User: The target is the multimeric flavodoxin WrbA from Synergistales.

Target sequence: MKILCISGSPRGKQSNTFKLTEEALIEIKSQYAGAAIECVHLSDKDVKYCIGCGLCHKDLLKCPLRDDVRDILQKMLEADVIMFASPVYINHISAQLKALLDRSSPFIHCQMLLGKYGAAFATSGGGPHVMVLDYLEDYMISCGIQYVGGVSGPMSEFDVLKERARSLGTQIVEAVREGKKFPDQLAIMKVRRRFFKDAISSRKEQWAGEYKYWKDKGWL

Starting minibinder: MSPEEEKLVAIEEALEIARQMFRILLAMERAGSSGVSQEELERQARRYKRAARFFTGLVERYVLGQ

In silico complex, binder last:
């Protein structure tokens, strides 16, 4: 089992949200000793803003920007479980995490992460936090990831959050071992493919890489 | 696939989404009886709302022709 944790905190390993995520990782490792865990701290990475050129749709995932994003996306393709950690900044995910997600639109267009499981973690100083989990859940389902769950809350409740993170770690191990299905998410993924079929079909040349991907999957 | 065949497939997909919406509603009713947290009930309501958005979009676009 390969686990990729992506932390969007500018504080790196000092992030409280990452410390919360580590509680889940510790529990996973205790129940699945063969788990290979990799943590990517976006604060340590060169992640440029998307320039809107669209070339990654034509030549699948081949962005002309020279930075760390291509390697990070490749790690996402190779993982069995993807975990996102973000502090709540201005009622949303961090700008660092958003910059990465903006560079991943072929994952959404082509549901390139089908068969993977995901989870999300967020901490706030005291304000609302649930919208961060909802956003990350929507993103993951859009990519074809089955969302196992998330943990979020204020730092004043950190001990309770740690217990929930450990429980989520158990649920992740169970989902992977059992090949768990989330039928509501799978049904949504099928409907999303139906909605996007016209967009792909009408852009055979402009989105040639994505069109080929859809054709190879038998979705056209 | 003909427009008629696509419409029939869309109806089948709508039925599957509706089935999942009902499963969520039943889970919420049972959760209220079992004393699960307010946070968990709110999470299930958001799952329902997400599925409902896709159900409506599917029906409007492919069944009603909107």
């Amino acid at each position: 089992m390969k686990i990729l944790c992506i932390s969007g905190s500018p504080r790196g390993k000092q992030s409280n949200t990452f410390k919360l995520t580590e509680e889940a990782l510790i529990e996973i490792k205790s129940q699945y000793a063969g788990a290979a865990i990799e943590c990517v701290h976006l604060s340590d990475k060169d992640v440029k803003y998307c320039i809107g050129c669209g070339l990654c749709h034509k030549d699948l995932l081949k962005c002309p920007l020279r930075d760390d994003v291509r390697d990070i996306l490749q790690k996402m393709l190779e993982a069995d479980v993807i975990m996102f950690a973000s502090p709540v900044y201005i009622n949303h995910i961090s700008a660092q995490l958003k910059a990465l997600l903006d560079r991943s639109s072929p994952f959404i267009h082509c549901q390139m992460l089908l068969g993977k499981y995901g989870a999300a973690f967020a901490t706030s100083g005291g304000g609302p936090h649930v919208m961060v989990l909802d956003y990350l859940e929507d993103y993951m389902i859009s990519c074809g990831i089955q969302y196992v769950g998330g943990v979020s809350g204020p730092m004043s409740e950190f001990d309770v959050l740690k217990e929930r993170a450990r429980s989520l770690g158990t649920q992740i191990v169970e989902a992977v071992r059992e090949g768990k299905k989330f039928p509501d998410q799978l049904a949504i993924m099928k409907v999303r493919r139906r909605f996007f079929k016209d967009a792909i079909s009408s852009r055979k040349e402009q989105w040639a890489g994505e069109y080929k991907y859809w054709k190879d999957k038998g979705w056209l | 696939m003909s427009p008629e065949e696509e419409k029939l497939v869309a109806i089948e997909e709508a039925l599957e989404i509706a089935r999942q919406m009902f499963r969520i509603l039943l889970a919420m009713e049972r959760a209220g009886s079992s004393g699960v947290s307010q946070e968990e009930l709110e999470r299930q309501a958001r799952r329902y709302k997400r599925a409902a958005r896709f159900f409506t979009g599917l029906v409007e676009r492919y069944v009603l022709g909107q």

Expert: All structures and binding outcomes discussed here are computed predictions, not measurements.

User: Binder Ile17, in helix 1, rests against target Ala187, Ile188 and Val191. Is I17Y expected to increase affinity?

Expert: No; a decrease is expected. The candidate has no reliable placement on the target, perhaps because tyrosine is too bulky and polar for this nonpolar patch. The starting design remains the parent sequence.

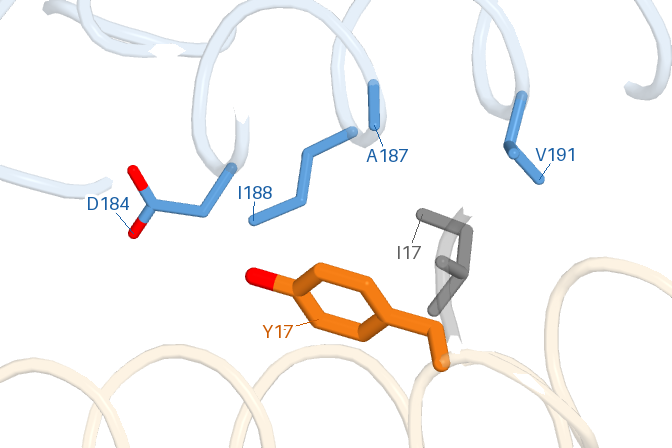
I17Y near target Ala187, Ile188 and Val191, with the old side chain gray, the new one orange and target residues blue. Throughout, dashed lines are the polar contacts of just the one model drawn; the text counts only contacts that most of the models share.

User: Binder Gly35 lies in a loop, without lasting target contact. What is the expected outcome of G35K?

Expert: Binding is likely improved. Lys35 makes no stable contact either, but the binder shifts: its Pro3 meets target Asp198, and its Lys7 touches target Phe195 and forms a salt bridge with Asp198. Binder Ile17 leaves target Val191, and binder Gln20 leaves target Pro183 and Asp184. The benefit seems indirect, possibly through altered loop flexibility. G35K joins the parent sequence.

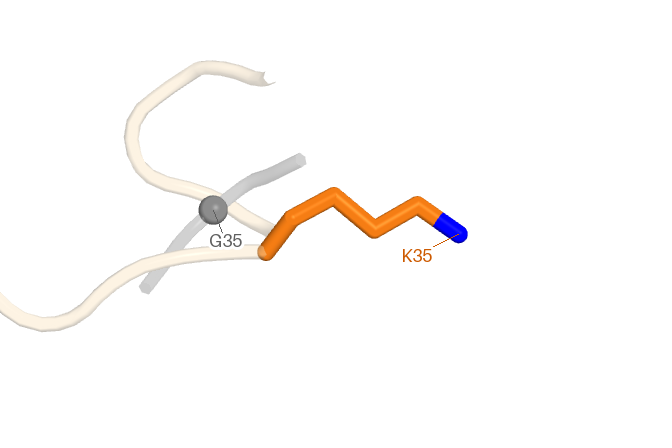
G35K, with the old binder laid onto the new pose and no target residue close enough to draw.

User: Binder Phe54, in helix 2, contacts target Ile188, Val191 and Arg192. Any binding benefit from F54I?

Expert: None. It's a large predicted liability, leaving no dependable pose. Smaller, branched isoleucine probably cannot cover the same surface as the flat ring.

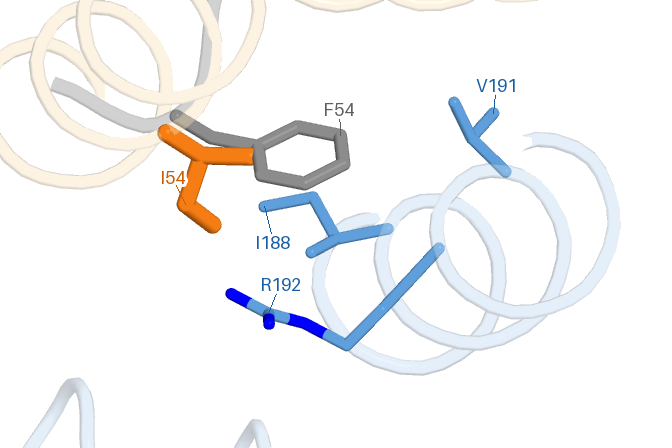
F54I overlaid on the earlier pose, beside target Ile188, Val191 and Arg192.

User: Binder Arg53, in helix 2, forms salt bridges with target Asp134, Glu137 and Asp138. Claim: R53M binds better than the parent sequence. Agree or disagree?

Expert: Disagree; it is predicted to bind far worse, and its placement is uncertain. This acidic cluster likely needs a positive partner, which methionine cannot supply.

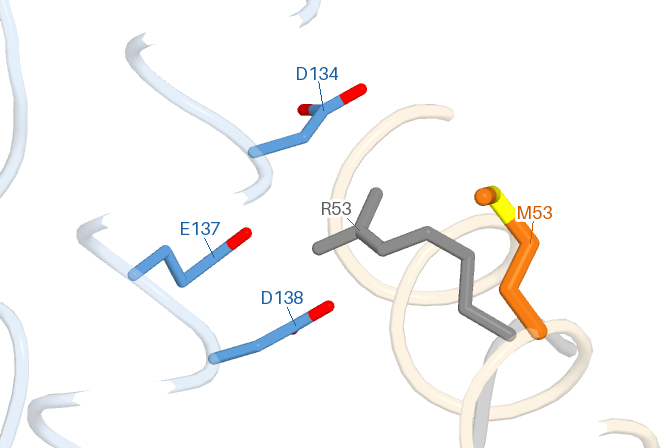
R53M overlaid on the earlier pose, beside target Asp134, Glu137 and Asp138.

User: Binder Lys7, in helix 1, touches target Phe195 and pairs with Asp198. Should K7I increase affinity?

Expert: No; a large decrease is expected. No convincing complex emerges, plausibly because isoleucine lacks the charge to pair with Asp198.

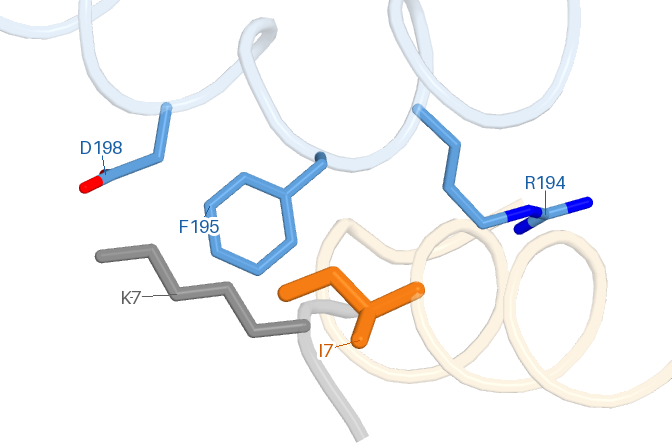
K7I overlaid on the earlier pose, beside target Arg194, Phe195 and Asp198.

User: Binder Pro3, early in helix 1, leans on target Asp198. How should P3A compare with the parent sequence?

Expert: Binding is likely much impaired. Ala3 only grazes Asp198, and binder Val9 and Glu13 stop packing against target Arg194. Alanine may be too small to seat this end of the helix.

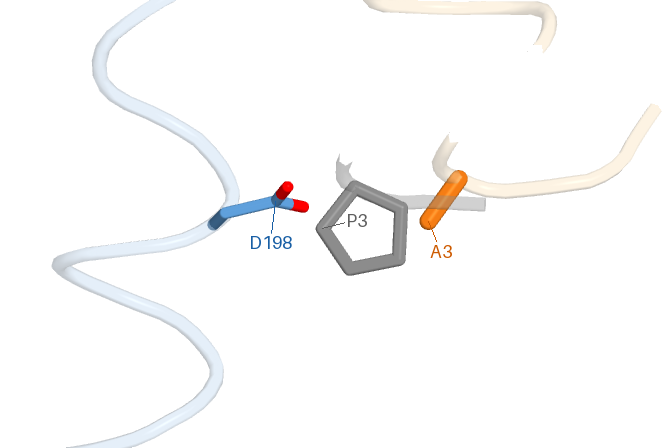
P3A beside target Asp198.

User: Back to binder Lys7, which contacts target Phe195 and Asp198. Any benefit from K7Y?

Expert: None. Predicted binding is far worse, with no trustworthy pose. An aromatic ring could in principle suit Phe195, but apparently cannot make up for the salt bridge.

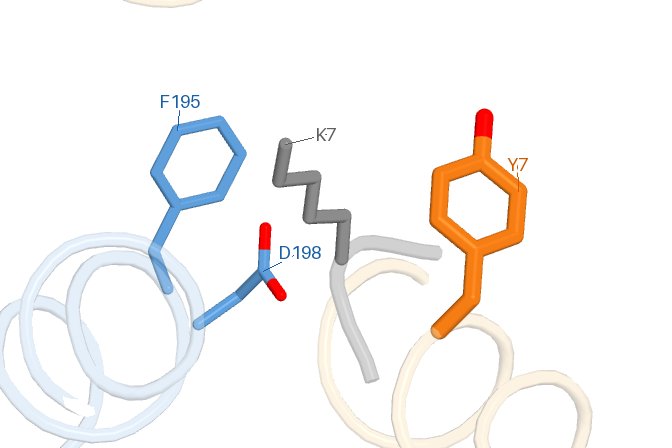
K7Y overlaid on the earlier pose, beside target Phe195 and Asp198.

User: Binder Arg61, in helix 2, lies against target Phe195. Claim: R61Q makes a better binder. Agree or disagree?

Expert: Agree, it is predicted to bind far better. Gln61 still touches Phe195, while binder Arg47 loses its salt bridge to target Asp184, so the contacts don't explain the gain. A smaller, neutral, polar side chain may suit this arginine- and lysine-rich stretch of the target. The parent sequence now carries G35K and R61Q.

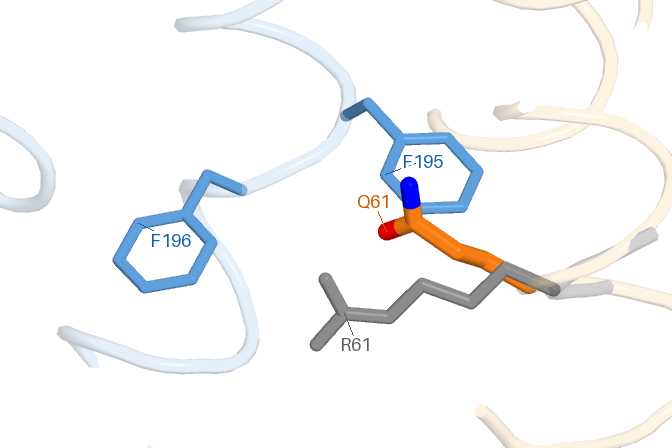
R61Q beside target Phe195 and Phe196.

User: Binder Leu58, in helix 2, also meets target Phe195. Is L58K expected to raise affinity?

Expert: No; a large drop is expected. Lys58 keeps that contact but sits near target Arg192, which probably repels it. Binder Glu6 also loses its salt bridge to target Arg194, and binder Val9 and Glu13 lose their packing there.

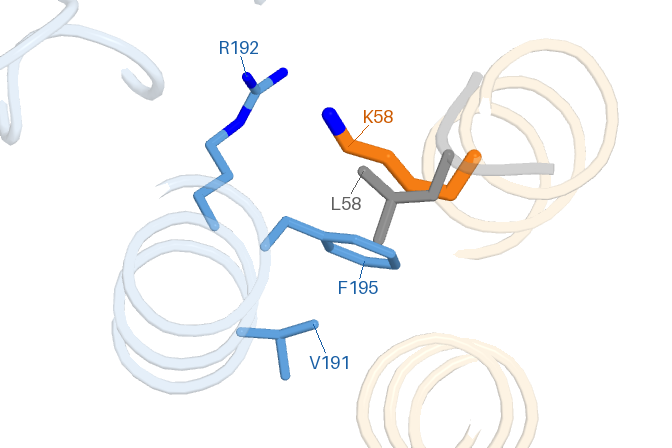
L58K beside target Val191, Arg192 and Phe195.

User: Binder Arg50, in helix 2, bridges target Glu137 and Asp184 and touches Ile141, Gln185 and Ile188. What is expected of R50E?

Expert: Binding is likely severely impaired. Glu50 touches target Glu137 and Ile141, but its negative charge lies near Glu137 and Asp138, suggesting repulsion. Binder Arg53 loses its bridge to target Asp138, though binder Arg47 regains target Asp184.

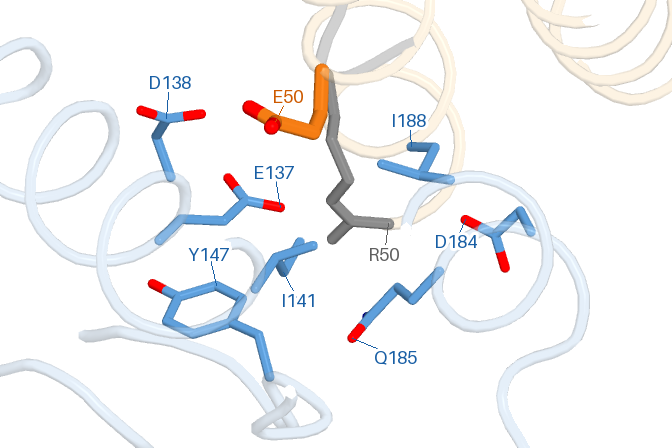
R50E among target Glu137, Asp138, Ile141 and Asp184.

User: Binder Tyr62, in helix 2, sits against target Phe195. Any binding benefit from Y62I?

Expert: None. It's a major predicted liability. Ile62 still reaches Phe195, but binder Lys7 loses its bridge to target Asp198. The tyrosine ring may help hold the neighboring contacts in alignment.

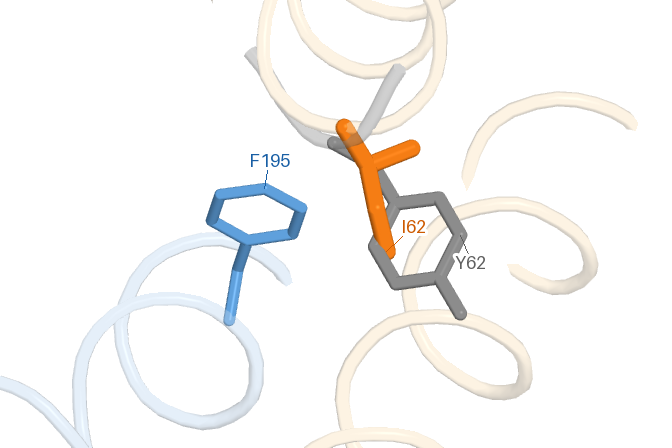
Y62I beside target Phe195.

User: In the parent sequence, Lys7 still engages target Phe195 and Asp198. Claim: K7M improves binding. Agree or disagree?

Expert: Disagree; modelled binding is far worse. Met7 keeps the Phe195 contact without the Asp198 bridge. Binder Glu6 loses its bridge to target Arg194, while binder Arg47 gains one to target Asp184. With three uncharged replacements faring badly, charge appears to matter here.

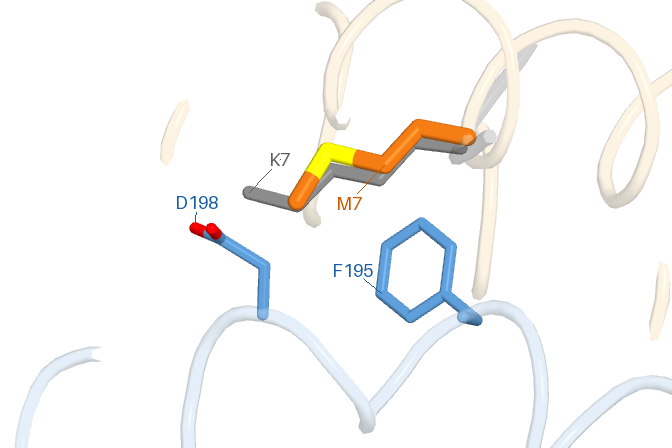
K7M beside target Phe195 and Asp198.

User: Binder Gln61 touches target Phe195. Is Q61F expected to increase affinity?

Expert: No; a steep decrease is expected. Phe61 keeps the contact and binder Arg47 pairs with target Asp184, but binder Glu6 and Glu13 lose target Arg194 and Val191, respectively. A rigid ring may nudge the binder out of position where flexible glutamine fits.

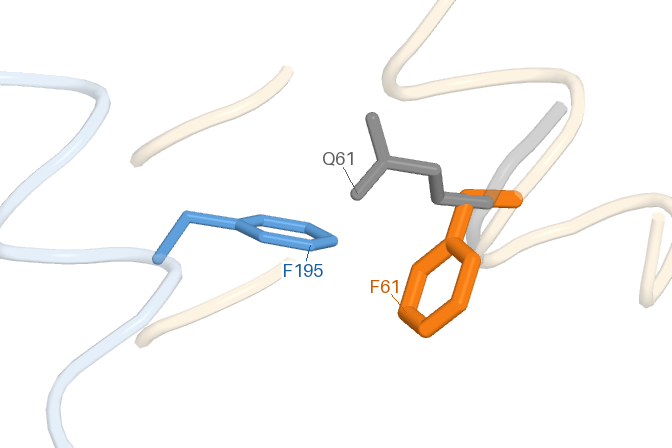
Q61F beside target Phe195.

User: Binder Ala10, in helix 1, nestles against target Arg194 and Phe195. What is the outlook for A10L?

Expert: Binding is likely far weaker, and the candidate cannot be placed with confidence. There is probably too little room for leucine.

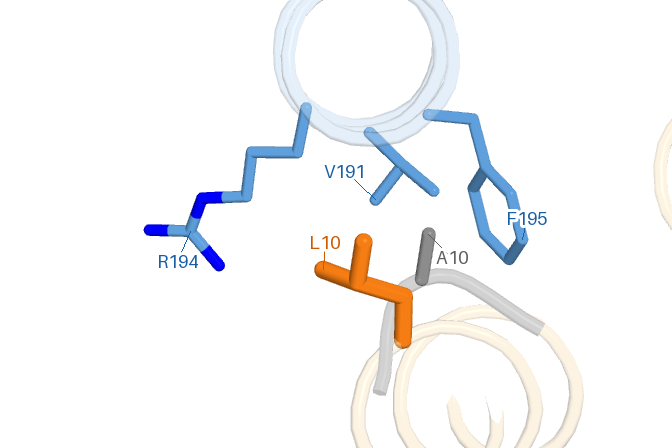
A10L beside target Val191, Arg194 and Phe195.

User: Binder Pro3 rests on target Asp198. Any benefit from P3Y?

Expert: No predicted benefit, and no real harm. Tyr3 touches target Lys197, Asp198 and Ser201, hydrogen-bonding to the serine. Binder Glu6 gains a bridge to target Lys197, but binder Glu4 approaches target Asp198, and that repulsion may offset the gains. The parent sequence keeps proline.

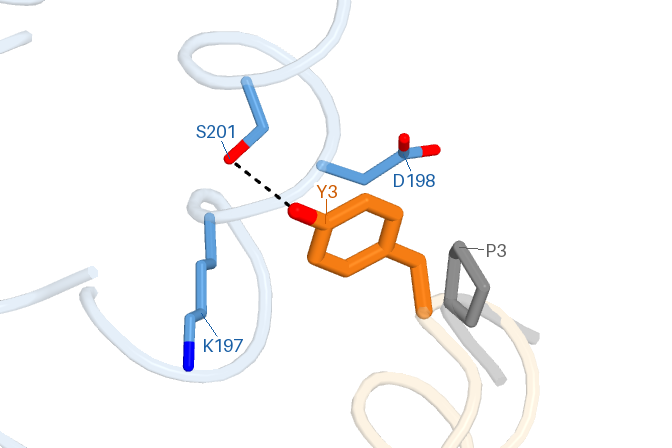
P3Y beside target Lys197, Asp198 and Ser201.

User: Binder Arg50 pairs with target Glu137 and Asp184. Claim: the R50D candidate binds better. Agree or disagree?

Expert: Disagree; it is predicted to bind far worse, without a well-defined pose. Like glutamate, aspartate presumably turns attraction into repulsion, and it offers even less packing surface.

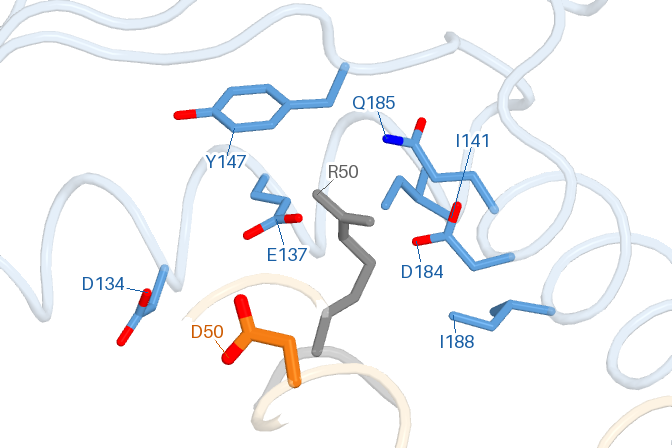
R50D among target Glu137, Ile141, Asp184 and Ile188.

User: Binder Phe54 covers target Ile188, Val191 and Arg192. Should F54E raise affinity?

Expert: No; a large decrease is expected. Glu54 keeps Ile188 and forms a salt bridge with Arg192, and binder Glu6 pairs with target Lys197. However, binder Glu13 loses packing against target Val191 and Arg194, and binder Arg53 loses target Asp138. New salt bridges apparently cannot replace the ring's nonpolar coverage.

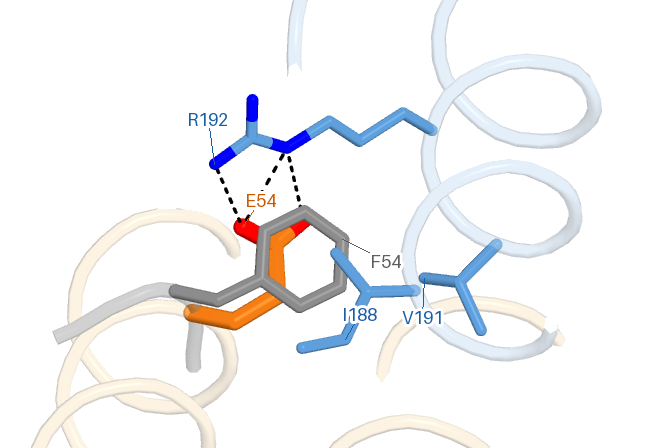
F54E beside target Ile188, Val191 and Arg192.

User: F54Y adds a hydroxyl to that same binder ring, which contacts target Ile188, Val191 and Arg192. What outcome is expected?

Expert: Binding is likely greatly impaired. Tyr54 keeps Ile188 and hydrogen-bonds to the backbone of target Asp138, but leaves Val191 and Arg192. Binder Glu6 also loses its bridge to target Arg194. Satisfying the hydroxyl may pull the ring from its seat.

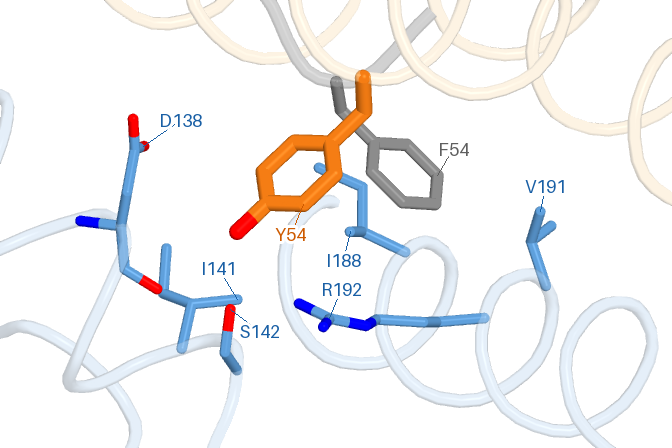
F54Y among target Asp138, Ile188, Val191 and Arg192.

User: Which design comes out best overall?

Expert: The one carrying G35K and R61Q, predicted to bind far better than the start, with a confidently modelled interface.

Final sequence: MSPEEEKLVAIEEALEIARQMFRILLAMERAGSSKVSQEELERQARRYKRAARFFTGLVEQYVLGQ

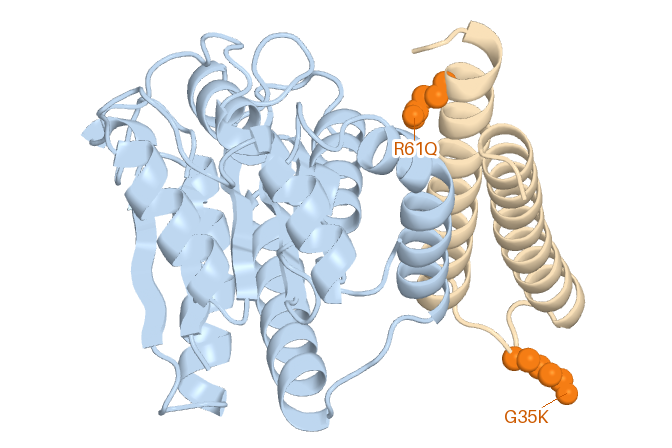
The final complex, with the target pale blue, the binder pale orange and the G35K and R61Q side chains as orange spheres.

User: What does this target want from a binder?

Expert: The predictions favor positive side chains facing the target's acids: binder Arg50 at Glu137 and Asp184, binder Arg53 at Asp134, Glu137 and Asp138, and binder Lys7 at Asp198.

They also favor closely fitted packing. Binder Phe54 lays a nonpolar ring across target Ile188, Val191 and Arg192, while target Phe195 is surrounded by the binder's small Ala10, nonpolar Leu58, neutral polar Gln61 and aromatic Tyr62. At binder position 3, proline or tyrosine maintains contact where alanine falls short. In the binder's loop, Lys35 is preferred to glycine, apparently indirectly.

The predictions argue against removing or reversing those paired positive charges, putting lysine beside target Arg192, crowding binder position 10, placing arginine or phenylalanine at 61, or trading the fit of binder Phe54 for an extra polar bond.